Biochemist: The target is a type II toxin-antitoxin system RelE/ParE family toxin: MSTDDTAVAIFHSEAEREIGRLDATDSNDALTAIINCLSHPVPESVIEKGYENCKELQQLRQGDLRLYVTLVTDIPDYTVLWVFAVKKHRYRNLQKFDARACGKVRALREISSDEIEGYLQRNEALTLEKLRQTREKL

The starting binder is a nanobody, numbered sequentially along its chain: QVQLQESGGGLVQPGGSLRLSCAASGSTSGILLRGWYRQVPGKERELVATINRGGSTKFADSARGRFTISRGNAKNTVYLQMNNLKPEDTAVYYCWSLSLSSPAEGTWGQGTQVTVSS

Co-folded model of the target and the binder:
Amino acid sequence: MSTDDTAVAIFHSEAEREIGRLDATDSNDALTAIINCLSHPVPESVIEKGYENCKELQQLRQGDLRLYVTLVTDIPDYTVLWVFAVKKHRYRNLQKFDARACGKVRALREISSDEIEGYLQRNEALTLEKLRQTREKL
Amino acid sequence: QVQLQESGGGLVQPGGSLRLSCAASGSTSGILLRGWYRQVPGKERELVATINRGGSTKFADSARGRFTISRGNAKNTVYLQMNNLKPEDTAVYYCWSLSLSSPAEGTWGQGTQVTVSS
């Protein structure tokens, strides 16, 4: 059997803090959106288009939550969803994610399989199994 | 890299009360859930109570109605108030936290002994 990619989520510290401030329903919804994306046969199909000036900065929706993400599928052995921010409602002003954020997003997409394995070993990347287990405890 | 420190355990007679405290330090900004587990020798750790950042709580059936869990305001401290203690509450009580960066089982403190005996 060809090796299927291992699906993982990696959270920027801001997204981690934002999820921690949500109530139980909203934090469950945030994890559910991530799980649904990573478990989908075609994860790209649930990702909303990026911005014109930064196509790498993408979005997921779940109820009134908006997750700011980038999906990376061209890394050997891994499908990676980087999660940068989790907000309720559409932000009126999204320029905070414009040029500077885009450079950071692009840099993160250059990550290697070895670096991802390091994140996993340090518990800084979450597999589908870990995401589901964490959600169940919420 | 969350460190948890329990205090408040001890010996108490049946019907008595104890309050356990758990201070969290280190990388606490990403903690999703805090709580308490307990372990009787020879058995697996079992959930006692949890509290999230929004203040929502869950309790094991054995604790519901007798125990309360709360969070210190401006503090990284969680409290477990245990009332009407029974001999079957005798256990080592572990402070516990869960974050996205922790193991799926969560992170444990060192434990504090609670003994309920005449």
């Amino acid at each position: 059997m060809s090796t299927d990619d291992t699906a993982v989520a990696i959270f920027h510290s801001e997204a981690e803090r934002e999820i921690g401030r949500l109530d139980a329903t909203d934090s469950n919804d945030a994890l559910t959106a991530i799980i649904n994306c990573l478990s989908h046969p075609v994860p790209e199909s649930v990702i909303e288009k990026g911005y014109e000036n930064c196509k790498e900065l993408q979005q997921l929706r779940q109820g009134d939550l908006r997750l700011y993400v980038t999906l990376v599928t061209d890394i050997p052995d891994y499908t990676v969803l980087w999660v940068f921010a989790v907000k309720k409602h559409r932000y009126r002003n999204l320029q905070k994610f414009d040029a500077r954020a885009c450079g950071k997003v692009r840099a993160l997409r250059e990550i290697s399989s070895d670096e991802i394995e390091g994140y996993l070993q340090r518990n800084e990347a979450l597999t589908l199994e870990k995401l589901r287990q964490t959600r169940e405890k919420l | 890299q969350v460190q948890l420190q329990e205090s408040g355990g001890g010996l108490v007679q049946p019907g008595g009360s104890l309050r356990l405290s758990c201070a969290a330090s280190g990388s606490t900004s990403g903690i999703l859930l805090r709580g308490w587990y307990r372990q009787v020798p020879g058995k697996e750790r079992e959930l006692v109570a949890t509290i999230n950042r929004g203040g929502s709580t869950k309790f094991a059936d054995s604790a519901r109605g007798r125990f309360t869990i709360s969070r210190g305001n401006a503090k990284n401290t969680v409290y477990l108030q245990m009332n009407n203690l029974k001999p079957e509450d005798t256990a080592v009580y572990y402070c516990w936290s869960l974050s996205l960066s922790s193991p799926a089982e969560g992170t444990w403190g060192q434990g504090t002994q609670v003994t309920v005996s005449s």

Structural biologist: Every structure and outcome here is a model's prediction rather than an experimental measurement.

Biochemist: In the binder's CDR3, Ser99 and Ser101 graze target Glu16, and Ala104 rests on target Gln133. Is the interaction likely to be reinforced by Ser99→Tyr + Ser101→Asn + Ala104→Ser?

Structural biologist: No, likely undermined. The mutant has no reliable pose, so contacts cannot explain the loss.

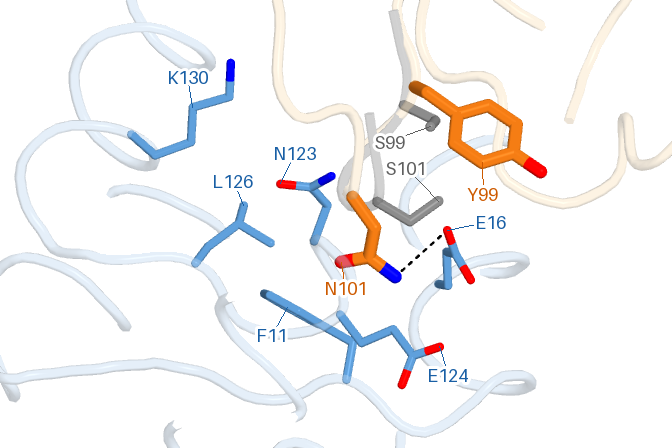
Ser101→Asn and Ser99→Tyr near target Glu16, Asn123 and Lys130, with old side chains gray, new ones orange and target residues blue. Dashes in these pictures mark polar contacts in a single prediction; the text follows the consensus of the predictions, so the two can differ.

Biochemist: In CDR2, binder Arg53 and Lys58 hydrogen-bond to the target backbone at Gly20 and Leu138, respectively. CDR3's Pro103 brushes target Asn123 and Lys130. True or false: Arg53→Asn + Lys58→Asn + Pro103→Ser would favor binding.

Structural biologist: False; it is predicted to disfavor binding. The placement is uncertain, though the shorter asparagines may fail to reach those backbone partners.

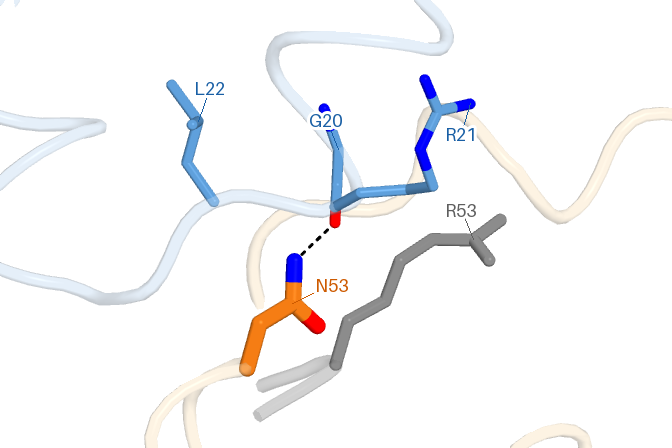
Arg53→Asn beside target Gly20, Arg21 and Leu22.

Biochemist: Up, down or flat for Leu33→Tyr + Lys58→Gln + Ser99→Arg? Binder Leu33, in CDR1, lightly touches target Lys137 and Leu138, while Lys58 bonds to target Leu138 and Ser99 grazes target Glu16.

Structural biologist: Predicted binding goes sharply down. No dependable complex emerges, and no single substitution can be blamed.

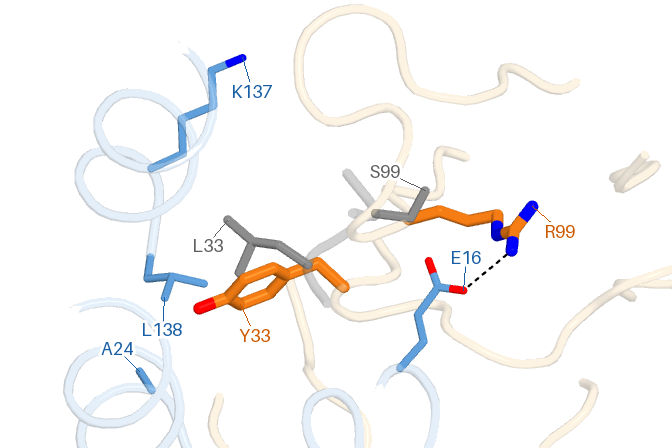
Leu33→Tyr and Ser99→Arg with target Glu16, Lys137 and Leu138.

Biochemist: The backbone of binder Ser102, in CDR3, hydrogen-bonds to target Lys130. Does the Ser102→Thr mutant retain less affinity?

Structural biologist: No, predicted affinity is about the same, and the starting design stays. Threonine keeps that bond, probably because it needs only the backbone. Binder Leu100 loses its bond to Lys130, while binder Ser101 gains one to target Glu16.

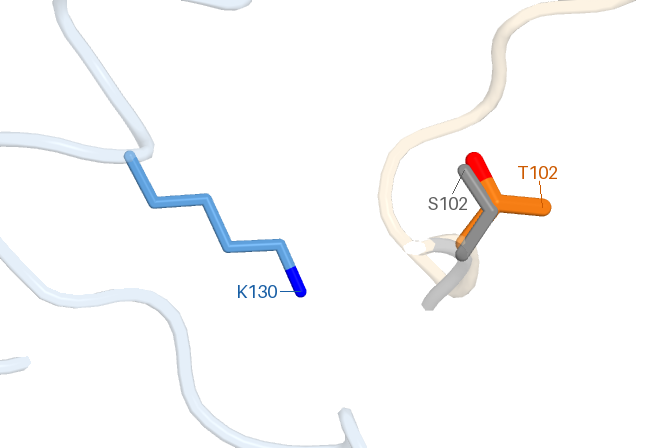
Ser102→Thr beside target Lys130.

Biochemist: Binder Ser29, in CDR1, lies against target Arg17. In CDR2, Arg53 contacts target Gly20 and Arg21, and Ser56 has no steady partner. Does Ser29→Asp + Arg53→Gln + Ser56→Asp reduce the binder's hold?

Structural biologist: No, the predicted hold becomes firmer, making this the running best. Asp29 stays against Arg17, Gln53 rests on Gly20 without the former hydrogen bond, and Asp56 skims target Ala24. A more negative binder plausibly suits this arginine-bearing helix, although the credit belongs to the set.

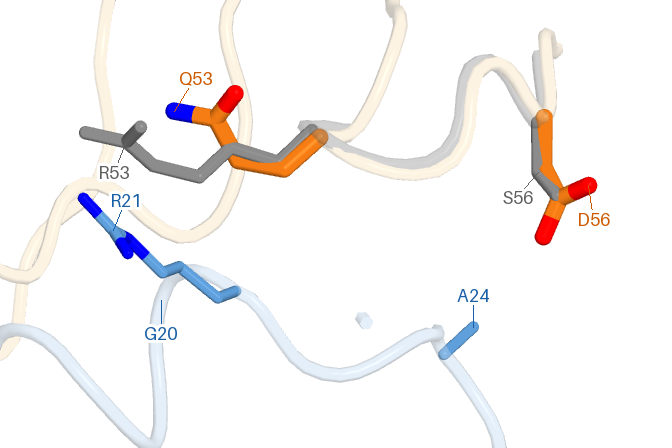
Arg53→Gln and Ser56→Asp near target Gly20, Arg21 and Ala24.

Biochemist: Binder Gly30, in CDR1, only brushes target Glu16, Arg17 and Gly20. Would you expect Gly30→Lys to loosen the hold?

Structural biologist: No, it tightens the modelled hold and is carried forward. The lysine lies along Glu16 and Arg17, forms a salt bridge with Glu16 and hydrogen-bonds to target Ser13. These gains apparently outweigh having its positive charge near Arg17.

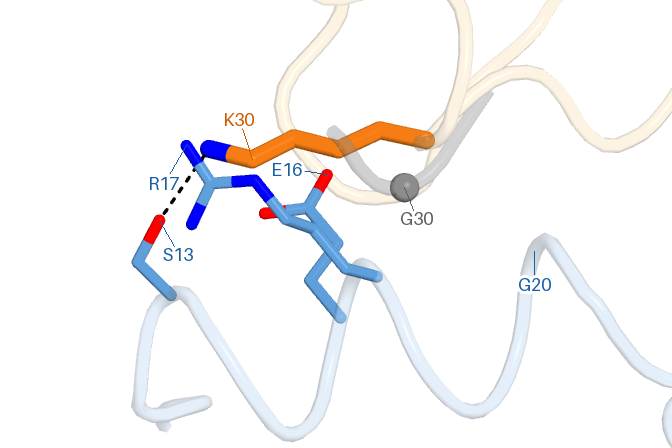
Gly30→Lys with target Ser13, Glu16, Arg17 and Gly20.

Biochemist: Binder Asp29 now forms salt bridges with target Arg17 and Arg21, and Leu32 meets target Ile19. CDR3's Leu100 nestles among target Phe11, Glu16, Ile19 and Leu126. Is Asp29→Lys + Leu32→Asp + Leu100→Ile likely to reinforce the interaction?

Structural biologist: No, likely undermined, and severely. There is no trustworthy pose, but a positive charge facing arginines and a carboxylate against isoleucine are both plausible liabilities.

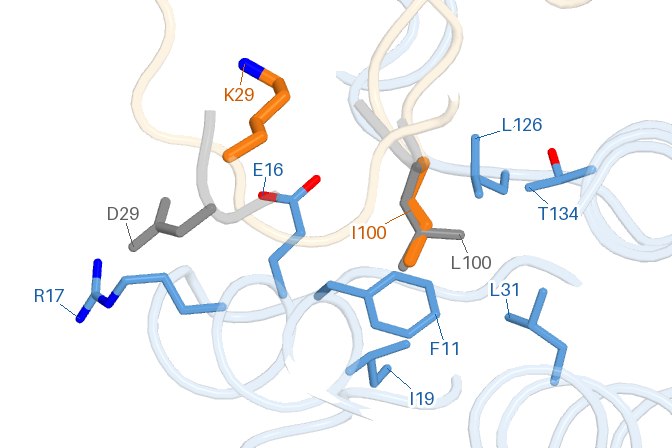
Leu100→Ile and Asp29→Lys with target Phe11, Arg17, Ile19 and Leu126.

Biochemist: Binder Leu33 leans on target Lys137. In CDR2, Gly54 grazes target Ala24, and Lys58 skims the target's C-terminal residues. True or false: Leu33→Asp + Gly54→Asn + Lys58→Ile would favor binding.

Structural biologist: False; predicted binding is far weaker, with no convincing placement. Losing leucine's nonpolar contact may contribute, but this mutant cannot separate the causes.

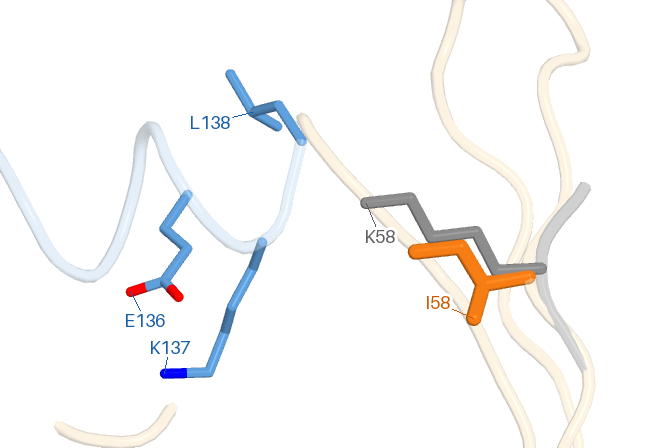
Lys58→Ile, laid onto the earlier design's pose, near target Glu136, Lys137 and Leu138.

Biochemist: Up, down or flat for Asp29→Trp, replacing the binder's partner for target Arg17 and Arg21?

Structural biologist: Steeply down, by prediction. Tryptophan still contacts Arg17, but the salt bridges disappear, as do the hydrogen bonds from binder Lys30 to target Ser13 and binder Ser101 to target Glu16. Bulk seems a poor replacement for charge here.

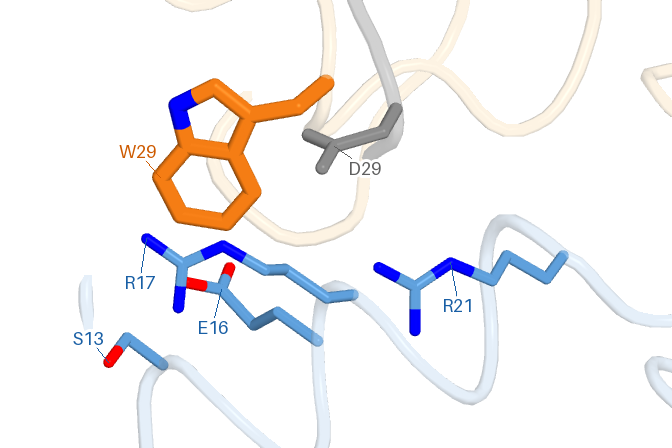
Asp29→Trp with target Ser13, Glu16, Arg17 and Arg21.

Biochemist: Binder Ser99 makes only glancing contact with target Glu16. Does the Ser99→Ile mutant retain less affinity?

Structural biologist: No, computed affinity is about the same, so the running best stands. Isoleucine finds no steady partner, suggesting this side chain contributes little directly.

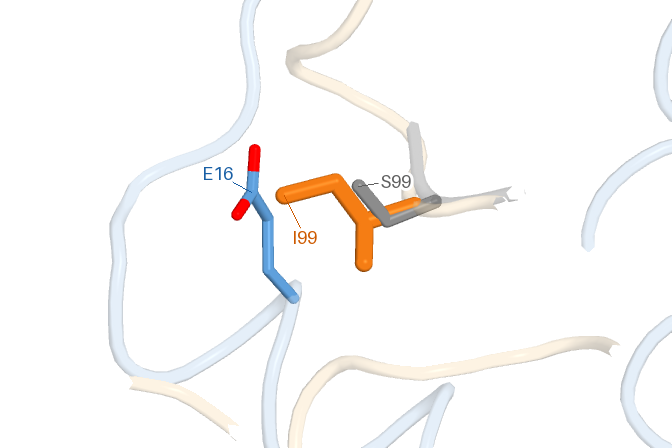
Ser99→Ile near target Glu16.

Biochemist: Binder Leu100 sits among target Phe11, Glu16, Ile19 and Leu126, with its backbone bonded to target Lys130. Does Leu100→Ile alone reduce the hold?

Structural biologist: Yes, the predicted hold is reduced. Isoleucine keeps those neighbors but loses the Lys130 bond, and binder Leu33 slips off target Lys137. Branching nearer the backbone may seat the loop less well.

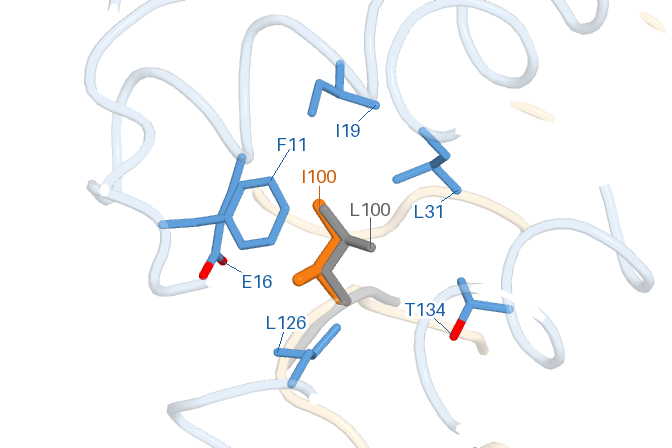
Leu100→Ile among target Phe11, Glu16, Ile19 and Leu126.

Biochemist: Binder Ser101 hydrogen-bonds to target Glu16 and Ser102 to target Lys130, while Pro103 brushes target Asn123. Would you expect Ser101→Arg + Ser102→Tyr + Pro103→Tyr to loosen the hold?

Structural biologist: Yes, the modelled hold loosens. Arg101 gains a salt bridge with Glu16, and the tyrosines hydrogen-bond to target Thr134 and the backbone of target Arg122. However, binder Trp96 leaves target Lys137 and Leu100 loses its Lys130 bond. The added bulk may displace more valuable contacts.

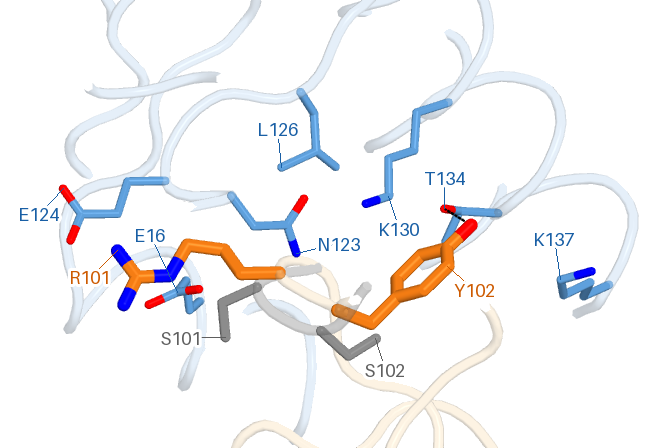
Ser101→Arg and Ser102→Tyr with target Glu16, Glu124, Lys130 and Thr134.

Biochemist: Binder Arg34, in CDR1, has no steady target contact. Is Arg34→Met likely to reinforce the interaction?

Structural biologist: Yes, likely reinforced, and it becomes the running best. Methionine has no steady partner either, although binder Ala104 regains contact with target Gln133. The contacts hardly explain the gain; reduced positive charge or better internal packing might.

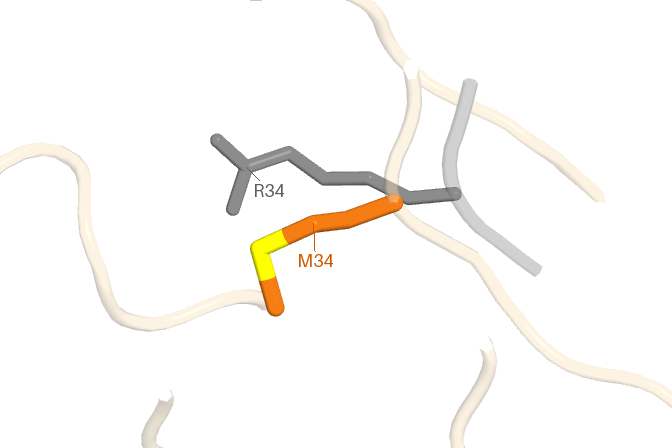
Arg34→Met, with no target residue close enough to be drawn.

Biochemist: Binder Lys30 bonds to target Ser13, Gln53 lies on target Gly20 and Arg21, and Asp56 bonds to the backbone of target Ala24. True or false: Lys30→Ser + Gln53→Glu + Asp56→Ser would favor binding.

Structural biologist: False; it strongly disfavors predicted binding. Ser30 touches only target Glu16, Glu53 keeps only Arg21, and Ser56 merely grazes Ala24. Both hydrogen bonds go, along with binder Asp29's salt bridge to target Arg17, so the cost is probably shared.

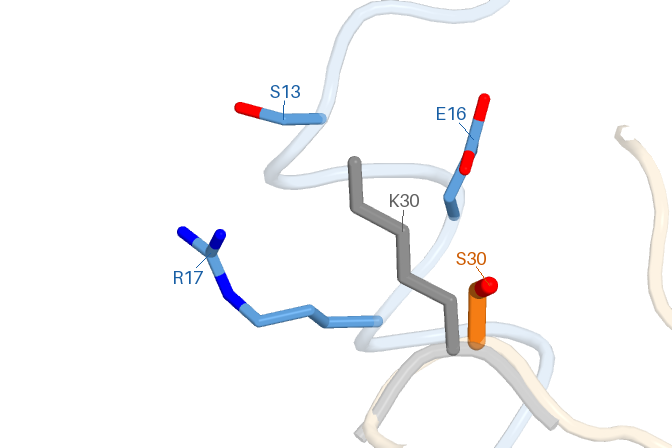
Lys30→Ser beside target Ser13, Glu16 and Arg17.

Biochemist: Up, down or flat for Gln53→Gly, removing the binder side chain that covers target Gly20 and Arg21?

Structural biologist: Down, in the prediction. Glycine scarcely touches them. Binder Gly54 gains a backbone bond with target Leu22, but binder Asp56 comes near the like-charged target Asp23. Lost packing and that repulsion may both count.

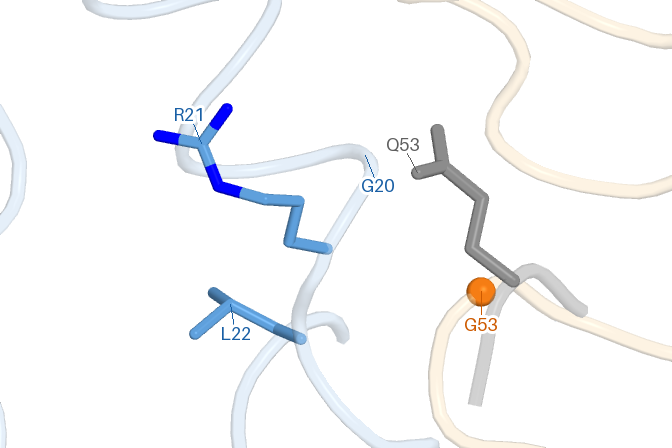
Gln53→Gly with target Gly20, Arg21 and Leu22.

Biochemist: Binder Pro103 just brushes target Asn123 and Lys130. Does Pro103→Ser alone leave less affinity?

Structural biologist: Yes, less is predicted. Serine makes the same faint contacts, so they offer no explanation. Proline's rigidity may help shape CDR3.

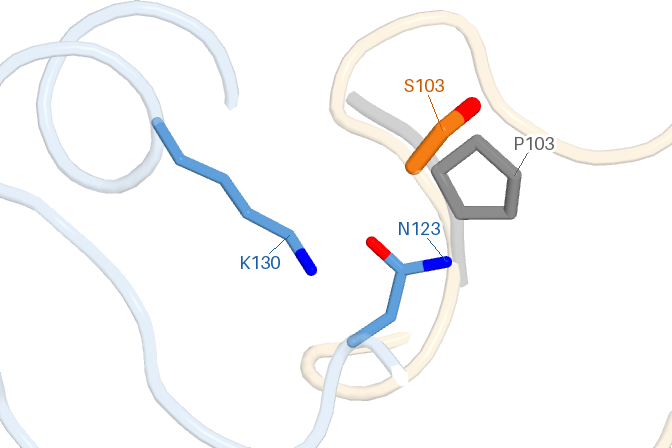
Pro103→Ser near target Asn123 and Lys130.

Biochemist: Binder Ala104 rests on target Gln133, and its backbone bonds to target Lys137. Does Ala104→Leu reduce the hold?

Structural biologist: Yes, the predicted hold is greatly reduced. Leucine still meets Gln133, but the backbone bond goes, and binder Trp96 and Leu98 lose target Lys137 and Thr134, respectively. The larger side chain probably pushes CDR3 away from this helix.

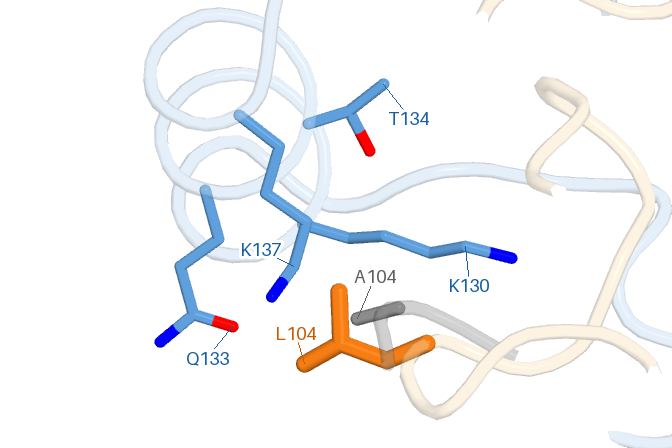
Ala104→Leu with target Lys130, Gln133, Thr134 and Lys137.

Biochemist: Binder Asp29 has a salt bridge with target Arg17. Would you expect Asp29→Phe to loosen the hold?

Structural biologist: Yes, the computed hold loosens greatly. The ring contacts Arg17 and target Ser13, but the salt bridge is gone and binder Lys30 loses Ser13. As with tryptophan, an aromatic seems both to forfeit the charge pairing and to disturb its neighbor.

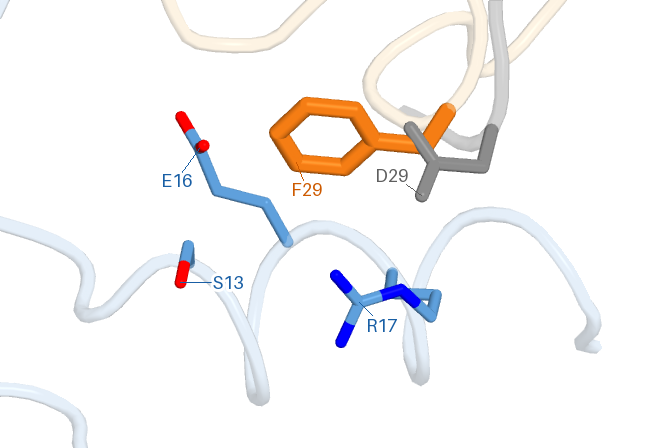
Asp29→Phe beside target Ser13, Glu16 and Arg17.

Biochemist: Which design is best overall?

Structural biologist: The one carrying Ser29→Asp + Gly30→Lys + Arg34→Met + Arg53→Gln + Ser56→Asp, which has a confidently modelled interface and far better predicted binding than the start: QVQLQESGGGLVQPGGSLRLSCAASGSTDKILLMGWYRQVPGKERELVATINQGGDTKFADSARGRFTISRGNAKNTVYLQMNNLKPEDTAVYYCWSLSLSSPAEGTWGQGTQVTVSS

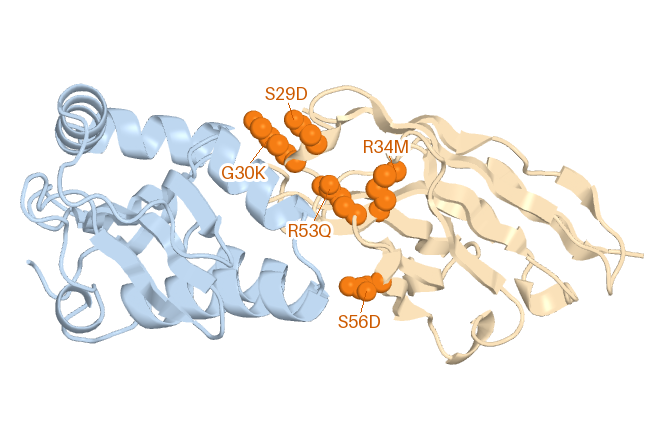
The whole final complex, with the target pale blue, the binder pale orange and side chains that differ from the start as orange spheres.

Biochemist: What does this target want from a binder?

Structural biologist: Along the target's Ser13 to Ala24 stretch, the predictions favor well-placed polar groups: a small acidic residue at binder position 29 facing Arg17, lysine at 30 reaching Ser13, glutamine at 53 covering Gly20 and Arg21, and aspartate at 56 by Ala24. Away from direct contact, they prefer methionine to arginine at 34.

The favored design also keeps nonpolar contacts. Binder Leu100 sits against target Phe11 and Leu126, while binder Leu32, Leu33, Trp96 and Leu98 cover target Ile19, Thr134, Lys137 and Leu138. CDR3's backbone bonds to target Lys130 and Lys137 appear best served by leucine at 100, proline at 103 and a small residue at 104. Binder positions 99 and 102 tolerate isoleucine and threonine, respectively.

The predictions argue against aromatics at 29, glycine at 53, isoleucine at 100, serine at 103 and leucine at 104, and against added bulk that makes new contacts at the expense of existing ones.